Client: A proline in a loop, flanked by threonine and leucine, marks the site on this target, a DUF6876 domain-containing protein from Chamaesiphon.

The target sequence is: MTPTKALNAQEWESHLGYFYGSENSYYRRTPLGRIDYTDGIRFLEQHGCYWLIDAIASYQNTEFKAQDDRQFWKLTVDLQTQQAQLICDDGNGNIRVNKEINYTDFPLPELKIYVEIGDRVFLCLMSEY

The starting minibinder, 89 residues long, is: MVEVKEGDNEIELSVSGLSEEEKDLVVEKLYSLDPRFLESFAEEYSVIEDDGELKIVVYKKKLKELEKKGLTIESIKELFKKAVEIVKQ

Backbone model:
Amino acid sequence: MTPTKALNAQEWESHLGYFYGSENSYYRRTPLGRIDYTDGIRFLEQHGCYWLIDAIASYQNTEFKAQDDRQFWKLTVDLQTQQAQLICDDGNGNIRVNKEINYTDFPLPELKIYVEIGDRVFLCLMSEY
Amino acid sequence: MVEVKEGDNEIELSVSGLSEEEKDLVVEKLYSLDPRFLESFAEEYSVIEDDGELKIVVYKKKLKELEKKGLTIESIKELFKKAVEIVKQ
């Protein structure tokens, strides 16, 4: 069994471009409850971005979920310094989370993840929304 | 058996040979057995499935924060081992 290989920027762009909707649903258990997610999010998990999924999940307590039924998450990466910022807003300019990330080797300058709050906490890529 | 592998930025503790149901149960047990481990979720480690194995990935840059809470790689390894033993009994 060979560990999952790290992807370069071109490989990431190529793969992310194919996620338009999701044929499958996945889940994982977190301390704050179950989260469900799409093929695109599963791909992130499988290729080194599990920490990002967990970072988003760590905010999903009862009070945070009650604020909005949709959350707009954006990871912005400075590719020269490898520092990043994770921001969540409500789609109306109200910032809910602004977290500095000291290091990531994620090789694209931006990644957008949407969370829908209903019976479940559901994560998907922007392209799958 | 919990195997430990050290990378550049993280330390991975892994267990193979668990069914999907067993993985779910082990994860539930990990979060319930030690409040210090629960408090560190997402900030100091992640729990993932990779290549059929269940893994705890501990960020090396966060080891001091774990130590402040009374956790070490060895204590996390023993916690993981305990969780697996409970599920497999």
């Amino acid at each position: 069994m060979t560990p999952t290989k790290a992807l370069n920027a071109q490989e990431w762009e190529s793969h992310l471009g194919y996620f338009y909707g999701s044929e499958n649903s996945y889940y994982r258990r977190t301390p704050l409850g179950r989260i469900d997610y799409t093929d695109g999010i599963r791909f992130l998990e499988q290729h080194g971005c599990y920490w990002l999924i967990d970072a988003i999940a760590s905010y999903q307590n009862t009070e945070f979920k009650a604020q909005d039924d949709r959350q707009f998450w954006k990871l912005t990466v400075d590719l020269q310094t490898q520092q990043a910022q994770l921001i969540c807003d409500d789609g109306n300019g109200n910032i809910r989370v602004n977290k500095e990330i000291n290091y990531t080797d994620f090789p694209l300058p931006e990644l957008k993840i949407y969370v829908e709050i209903g019976d479940r906490v559901f994560l998907c890529l922007m392209s799958e929304y | 058996m919990v195997e430990v592998k050290e990378g550049d930025n993280e330390i991975e503790l892994s267990v193979s040979g668990l069914s999907e149901e067993e993985k779910d149960l082990v994860v539930e047990k990990l979060y319930s057995l030690d409040p210090r481990f629960l408090e560190s979720f997402a900030e100091e480690y992640s729990v993932i499935e990779d290549d059929g194995e269940l893994k705890i990935v501990v960020y090396k840059k966060k080891l001091k924060e774990l130590e402040k809470k009374g956790l070490t790689i060895e204590s996390i390894k023993e916690l993981f081992k305990k969780a697996v033993e409970i599920v497999k009994q």

How do they meet?

Consultant: The binder's Tyr31, Leu38 and Phe41 gather around that proline, the target's Pro31. The binder's third strand makes a backbone hydrogen bond to target Arg28 and lies against the helix carrying Tyr50 and Asp54. All structures and binding changes here come from computer prediction, with nothing measured in a lab.

Client: The first step is E49K, on the third strand. What happens?

Consultant: It is predicted to impair binding. Binder Glu49 only grazes target Arg42, yet with lysine the binder has no reliable placement. Reversing the charge near an arginine might be unfavorable, but so faint a contact explains little.

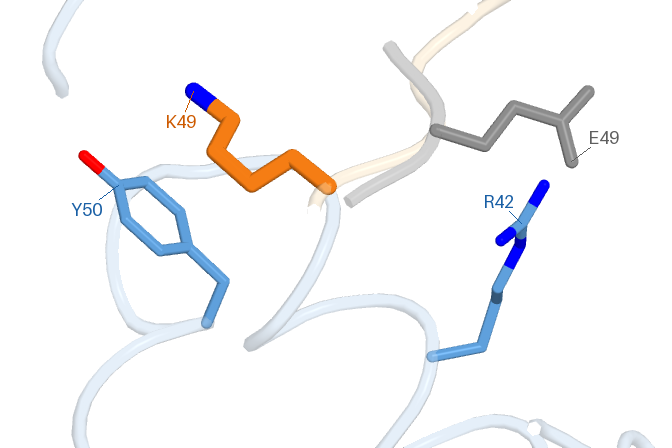
E49K overlaid on the earlier pose, with the old side chain gray, the new one orange, and target Arg42 and Tyr50 blue. These views use one predicted model apiece and draw its polar contacts as dashes; some don't hold up in repeat predictions, and the text doesn't count them.

Client: What about A42R, in the loop before that strand?

Consultant: That ranks worse than the starting design. Binder Ala42 rests against target Asp54, and with arginine the complex becomes uncertain. Although the charges are complementary, the long side chain may not fit.

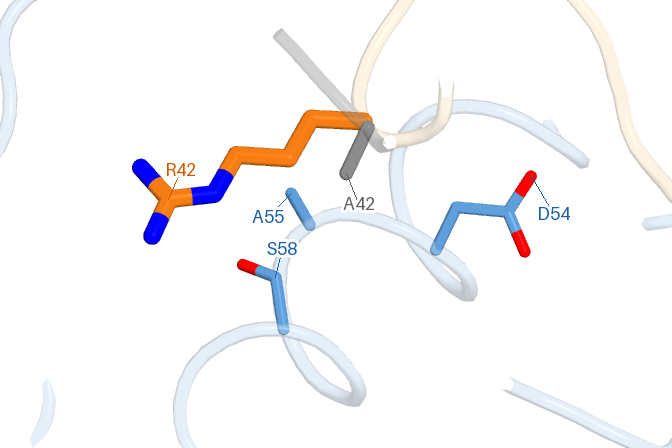
A42R, shown with target Asp54, Ala55 and Ser58.

Client: And F41V, next door?

Consultant: It is predicted to bind worse. Binder Phe41 spans the target's loop and helix, touching Thr30, Pro31, Asp54 and Ser58. Valine yields no dependable pose, probably because it is too short to bridge them.

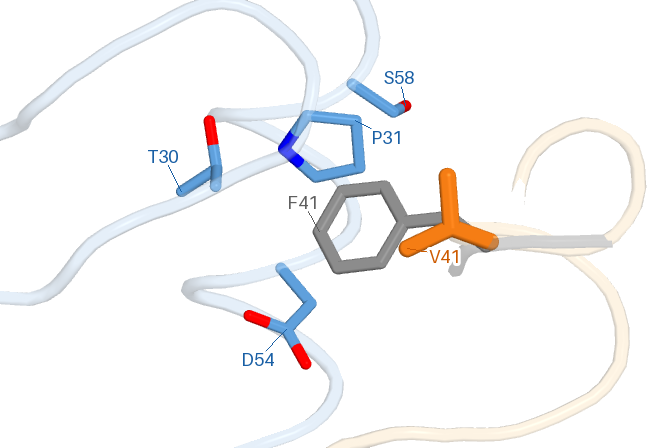
F41V overlaid on the earlier pose, with target Thr30, Pro31, Asp54 and Ser58.

Client: How does I48M fare, on the third strand?

Consultant: This swap is predicted to be neutral, so the starting design stays. The side chain shifts from target Tyr50 to Glu45. Binder Glu20 takes over from Glu28 in a salt bridge to target Arg29 and hydrogen-bonds to Tyr27, while binder Asp24 also meets Arg29. The gains and losses may cancel.

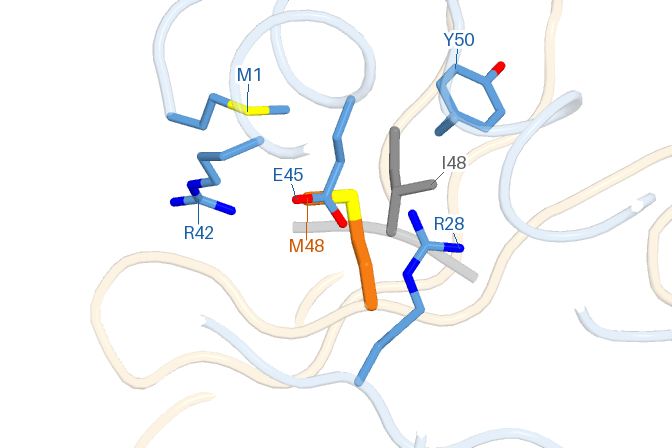
I48M among target Met1, Arg28, Arg42, Glu45 and Tyr50.

Client: What does F41L do?

Consultant: It ranks worse. Where phenylalanine touches both the target's loop and its helix, leucine leaves the binder without a convincing position. Hydrophobic character alone seems insufficient here.

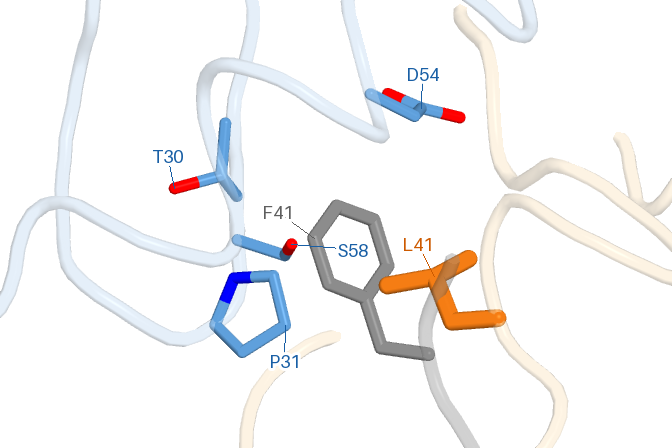
F41L beside target Thr30, Pro31, Asp54 and Ser58.

Client: And F41W?

Consultant: It is predicted to improve binding greatly and becomes the current lead. Binder Trp41 keeps phenylalanine's contacts, reaches target Leu32 and Ala57, and hydrogen-bonds to Asp54. The larger ring probably fills the space better, and its NH offers a donor that phenylalanine lacks. Binder Asp24 also gains a salt bridge to target Arg29.

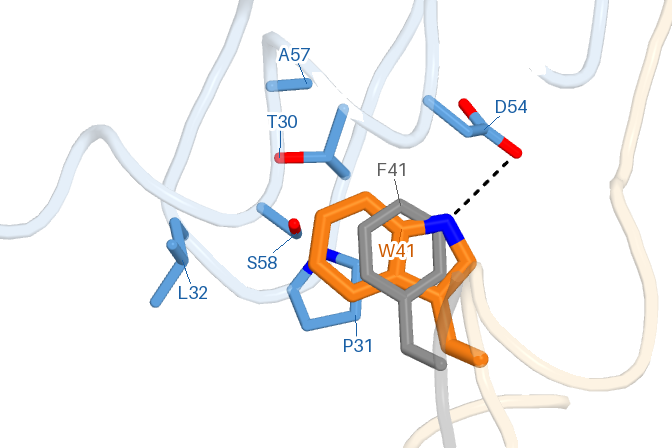
F41W with target Thr30, Pro31, Leu32, Asp54, Ala57 and Ser58.

Client: What does E49K do on this background?

Consultant: It ranks better and joins F41W in the current lead. Binder Lys49 keeps the backbone hydrogen bond that Glu49 now makes to target Arg42, and adds a hydrogen bond to the backbone of Tyr27. Binder Val27 and Glu28 gain contact with target Arg29, and binder Lys5 with target Met1. Perhaps Trp41 steadies the complex enough for a previously harmful swap to help.

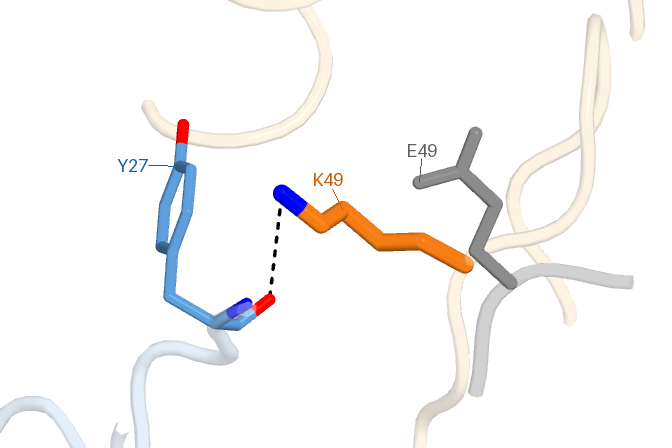
E49K beside target Tyr27.

Client: How about Y31I, in the first helix?

Consultant: It is predicted to be strongly deleterious. Binder Tyr31 lies against target Thr30 and Pro31, and isoleucine leaves no trustworthy pose. Aromatic rings stack well on proline, which a branched side chain probably cannot imitate.

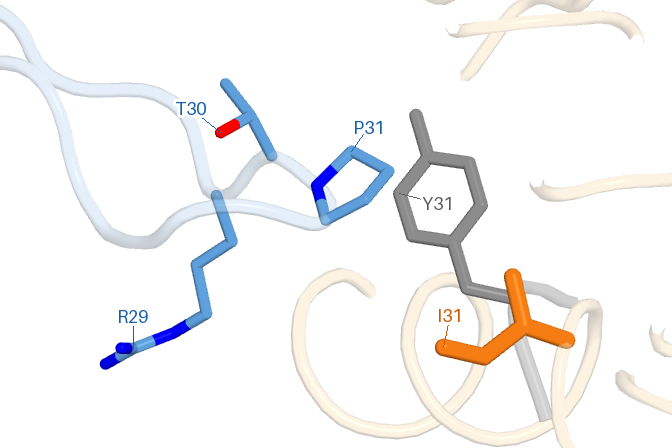
Y31I overlaid on the earlier pose, with target Arg29, Thr30 and Pro31.

Client: What if I48M goes into the current lead?

Consultant: Here it ranks far worse. Methionine touches target Glu45 and Tyr50 just as isoleucine does, and only the contact between binder Lys5 and target Met1 disappears. The contacts do not explain so large a drop.

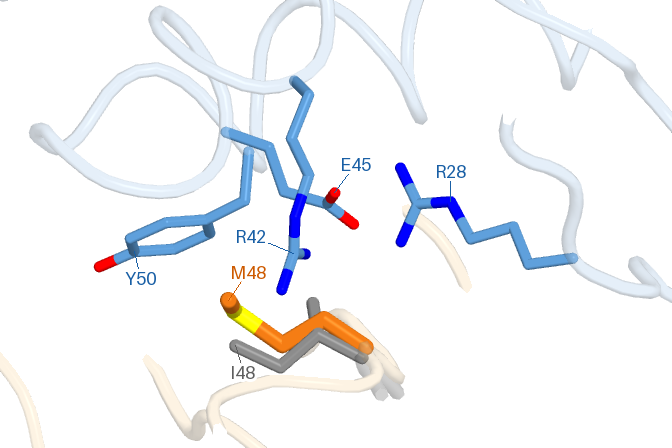
I48M with target Arg28, Arg42, Glu45 and Tyr50.

Client: And Y59W, on the fourth strand?

Consultant: That variant is predicted to bind much worse. Binder Tyr59 touches target Tyr50 and Trp51, whereas tryptophan retains only Trp51. Binder Asp50 also loses its salt bridge to target Arg42, and binder Lys61 leaves target Tyr103. The bulkier ring may push this face of the binder out of position.

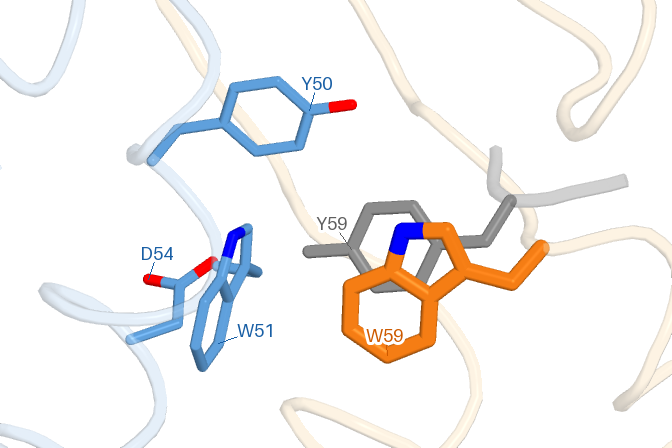
Y59W near target Tyr50, Trp51 and Asp54.

Client: What comes of V57L, on the same strand?

Consultant: It is predicted to be highly beneficial and is carried forward. Like valine, binder Leu57 rests on target Tyr50, but its longer reach may give a closer fit. Binder Glu10 now touches and hydrogen-bonds to that tyrosine, and binder Asn9 hydrogen-bonds to target Asp105. These gains apparently outweigh the losses, which include binder Glu28's salt bridge to target Arg29 and Trp41's packing against target Asp54.

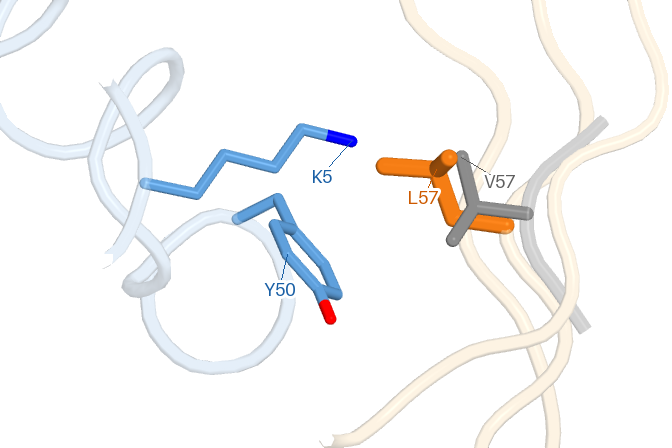
V57L with target Lys5 and Tyr50.

Client: The next step is D50V, on the third strand. How does it compare?

Consultant: It ranks far worse than the current lead. Binder Asp50 forms a salt bridge with target Arg42, while valine merely brushes Arg42 and Thr2. Other losses include the backbone hydrogen bond from binder Val47 to target Arg28, suggesting that the charge pair helps hold the strand in place.

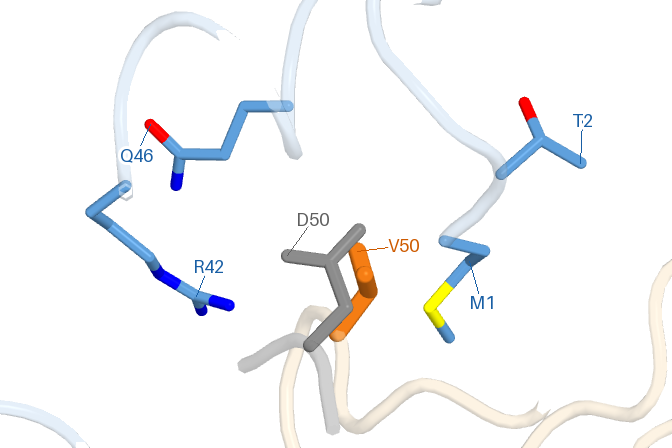
D50V among target Met1, Thr2, Arg42 and Gln46.

Client: And D50Y?

Consultant: This is predicted to impair binding severely. The new tyrosine leans on target Gln46, but the salt bridge is gone, along with the hydrogen bonds from binder Trp41 and Val47. With both replacements faring badly, the negative charge is probably what matters.

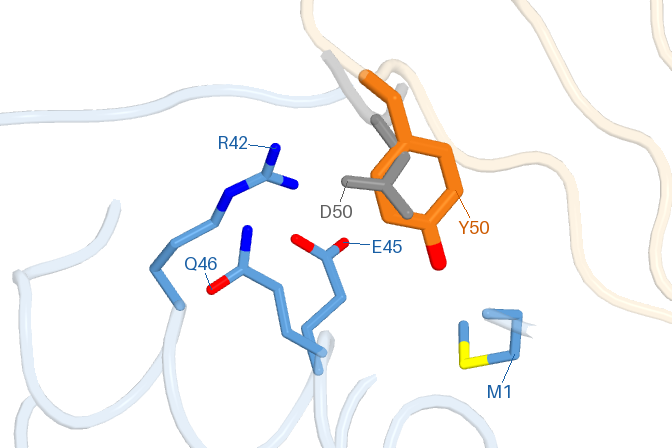
D50Y among target Met1, Arg42, Glu45 and Gln46.

Client: What about V47A, earlier in that strand?

Consultant: It ranks much worse. Binder Val47 bonds to target Arg28 through its backbone, which alanine could also do, yet the variant cannot be placed reliably. Valine favors strand geometry more than alanine does, so it may keep that backbone aligned.

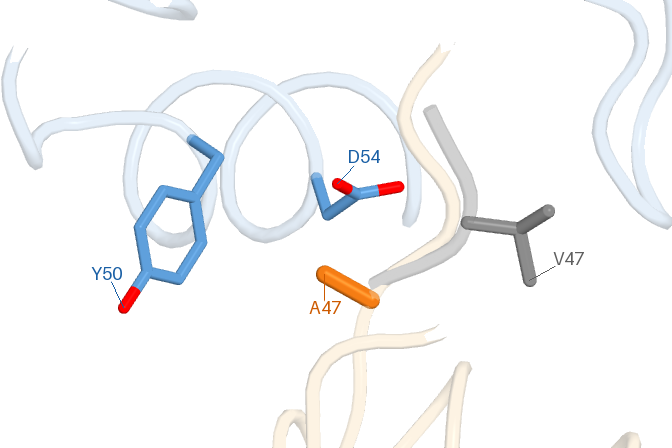
V47A overlaid on the earlier pose, with target Tyr50 and Asp54.

Client: How does L38I do, in the second helix?

Consultant: It ranks about the same and is not kept. Both side chains touch target Pro31, so this contact seems to tolerate different branching at the same size.

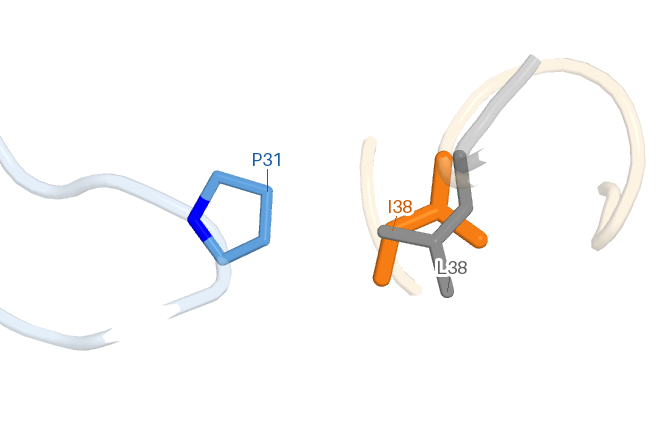
L38I beside target Pro31.

Client: And I48G?

Consultant: The swap is predicted to be very deleterious. In the current lead, binder Ile48 sits against target Arg28 and Glu45, while glycine scarcely reaches Arg28. Binder Asp51 gains a salt bridge to target Arg42, but Trp41 loses its hydrogen bond to target Asp54. Removing the side chain probably leaves a gap and loosens the strand.

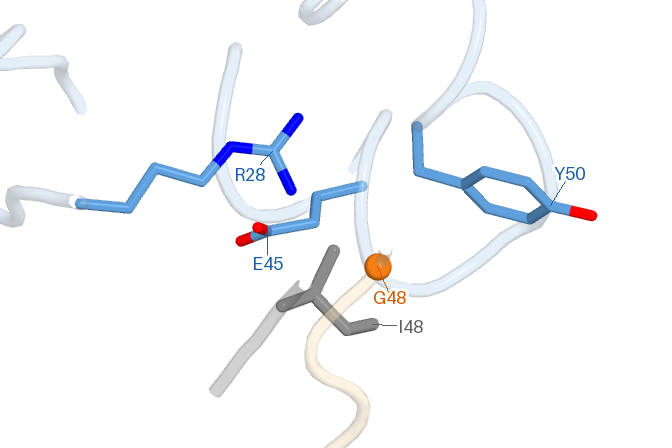
I48G with target Arg28, Glu45 and Tyr50.

Client: What happens with W41I, back in the loop?

Consultant: It is predicted to bind far worse. No credible pose remains without Trp41's broad contact across the target's loop and helix and its hydrogen bond to Asp54. Together with valine and leucine, this suggests that the position needs a large, flat ring.

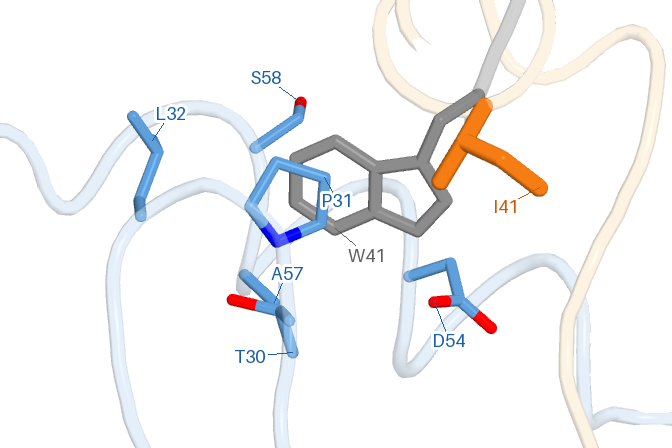
W41I overlaid on the earlier pose, with target Thr30, Pro31, Leu32, Asp54, Ala57 and Ser58.

Client: And S46T, on the third strand?

Consultant: That ranks far worse. Threonine keeps serine's contact with target Tyr50 and its hydrogen bond to Asp54, and even adds one to Arg28, while binder Asn9 loses its bond to target Asp105. The extra methyl group might crowd the site, but the contacts alone do not account for the size of the effect.

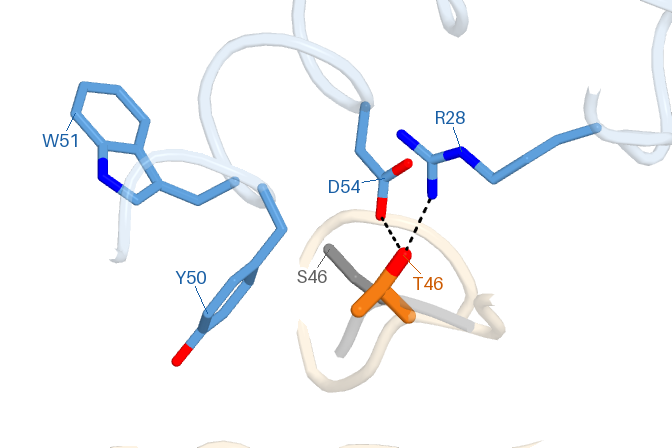
S46T with target Arg28, Tyr50, Trp51 and Asp54.

Client: Which design is best overall?

Consultant: The one carrying F41W, E49K and V57L. It is predicted to bind far better than the start, and its interface is modelled with confidence.

Its sequence is: MVEVKEGDNEIELSVSGLSEEEKDLVVEKLYSLDPRFLESWAEEYSVIKDDGELKILVYKKKLKELEKKGLTIESIKELFKKAVEIVKQ

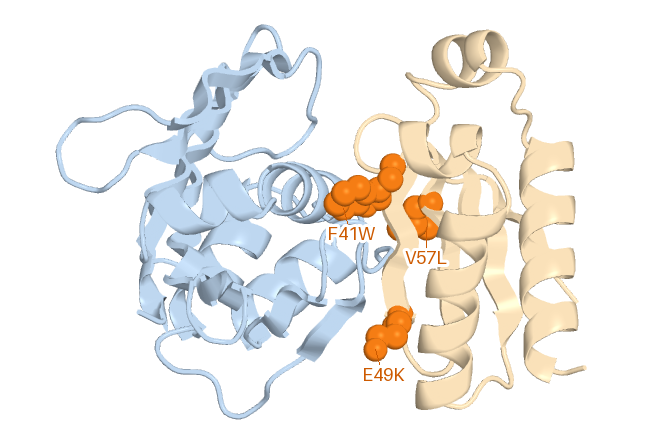
The whole final complex, with the target pale blue, the binder pale orange, and the side chains from F41W, E49K and V57L as orange spheres.

Client: So what does this target want from a binder?

Consultant: The predictions favor aromatic rings around the target's Pro31: tyrosine at binder position 31 and tryptophan at 41, where it spans loop and helix and hydrogen-bonds to target Asp54. Leucine and isoleucine both serve at 38. Against the target's Tyr50 and Trp51, they favor leucine at binder position 57 and tyrosine at 59.

Along the binder's third strand, they favor a small serine at 46, a strand-forming valine at 47, isoleucine at 48, and aspartate at 50 to pair with target Arg42. Lysine at 49 is predicted to help only once Trp41 is present.

They argue against aliphatic side chains at binder positions 31 and 41, extra bulk at 42, 46 or 59, trimming 47 or 48, methionine at 48, and removing the negative charge at 50.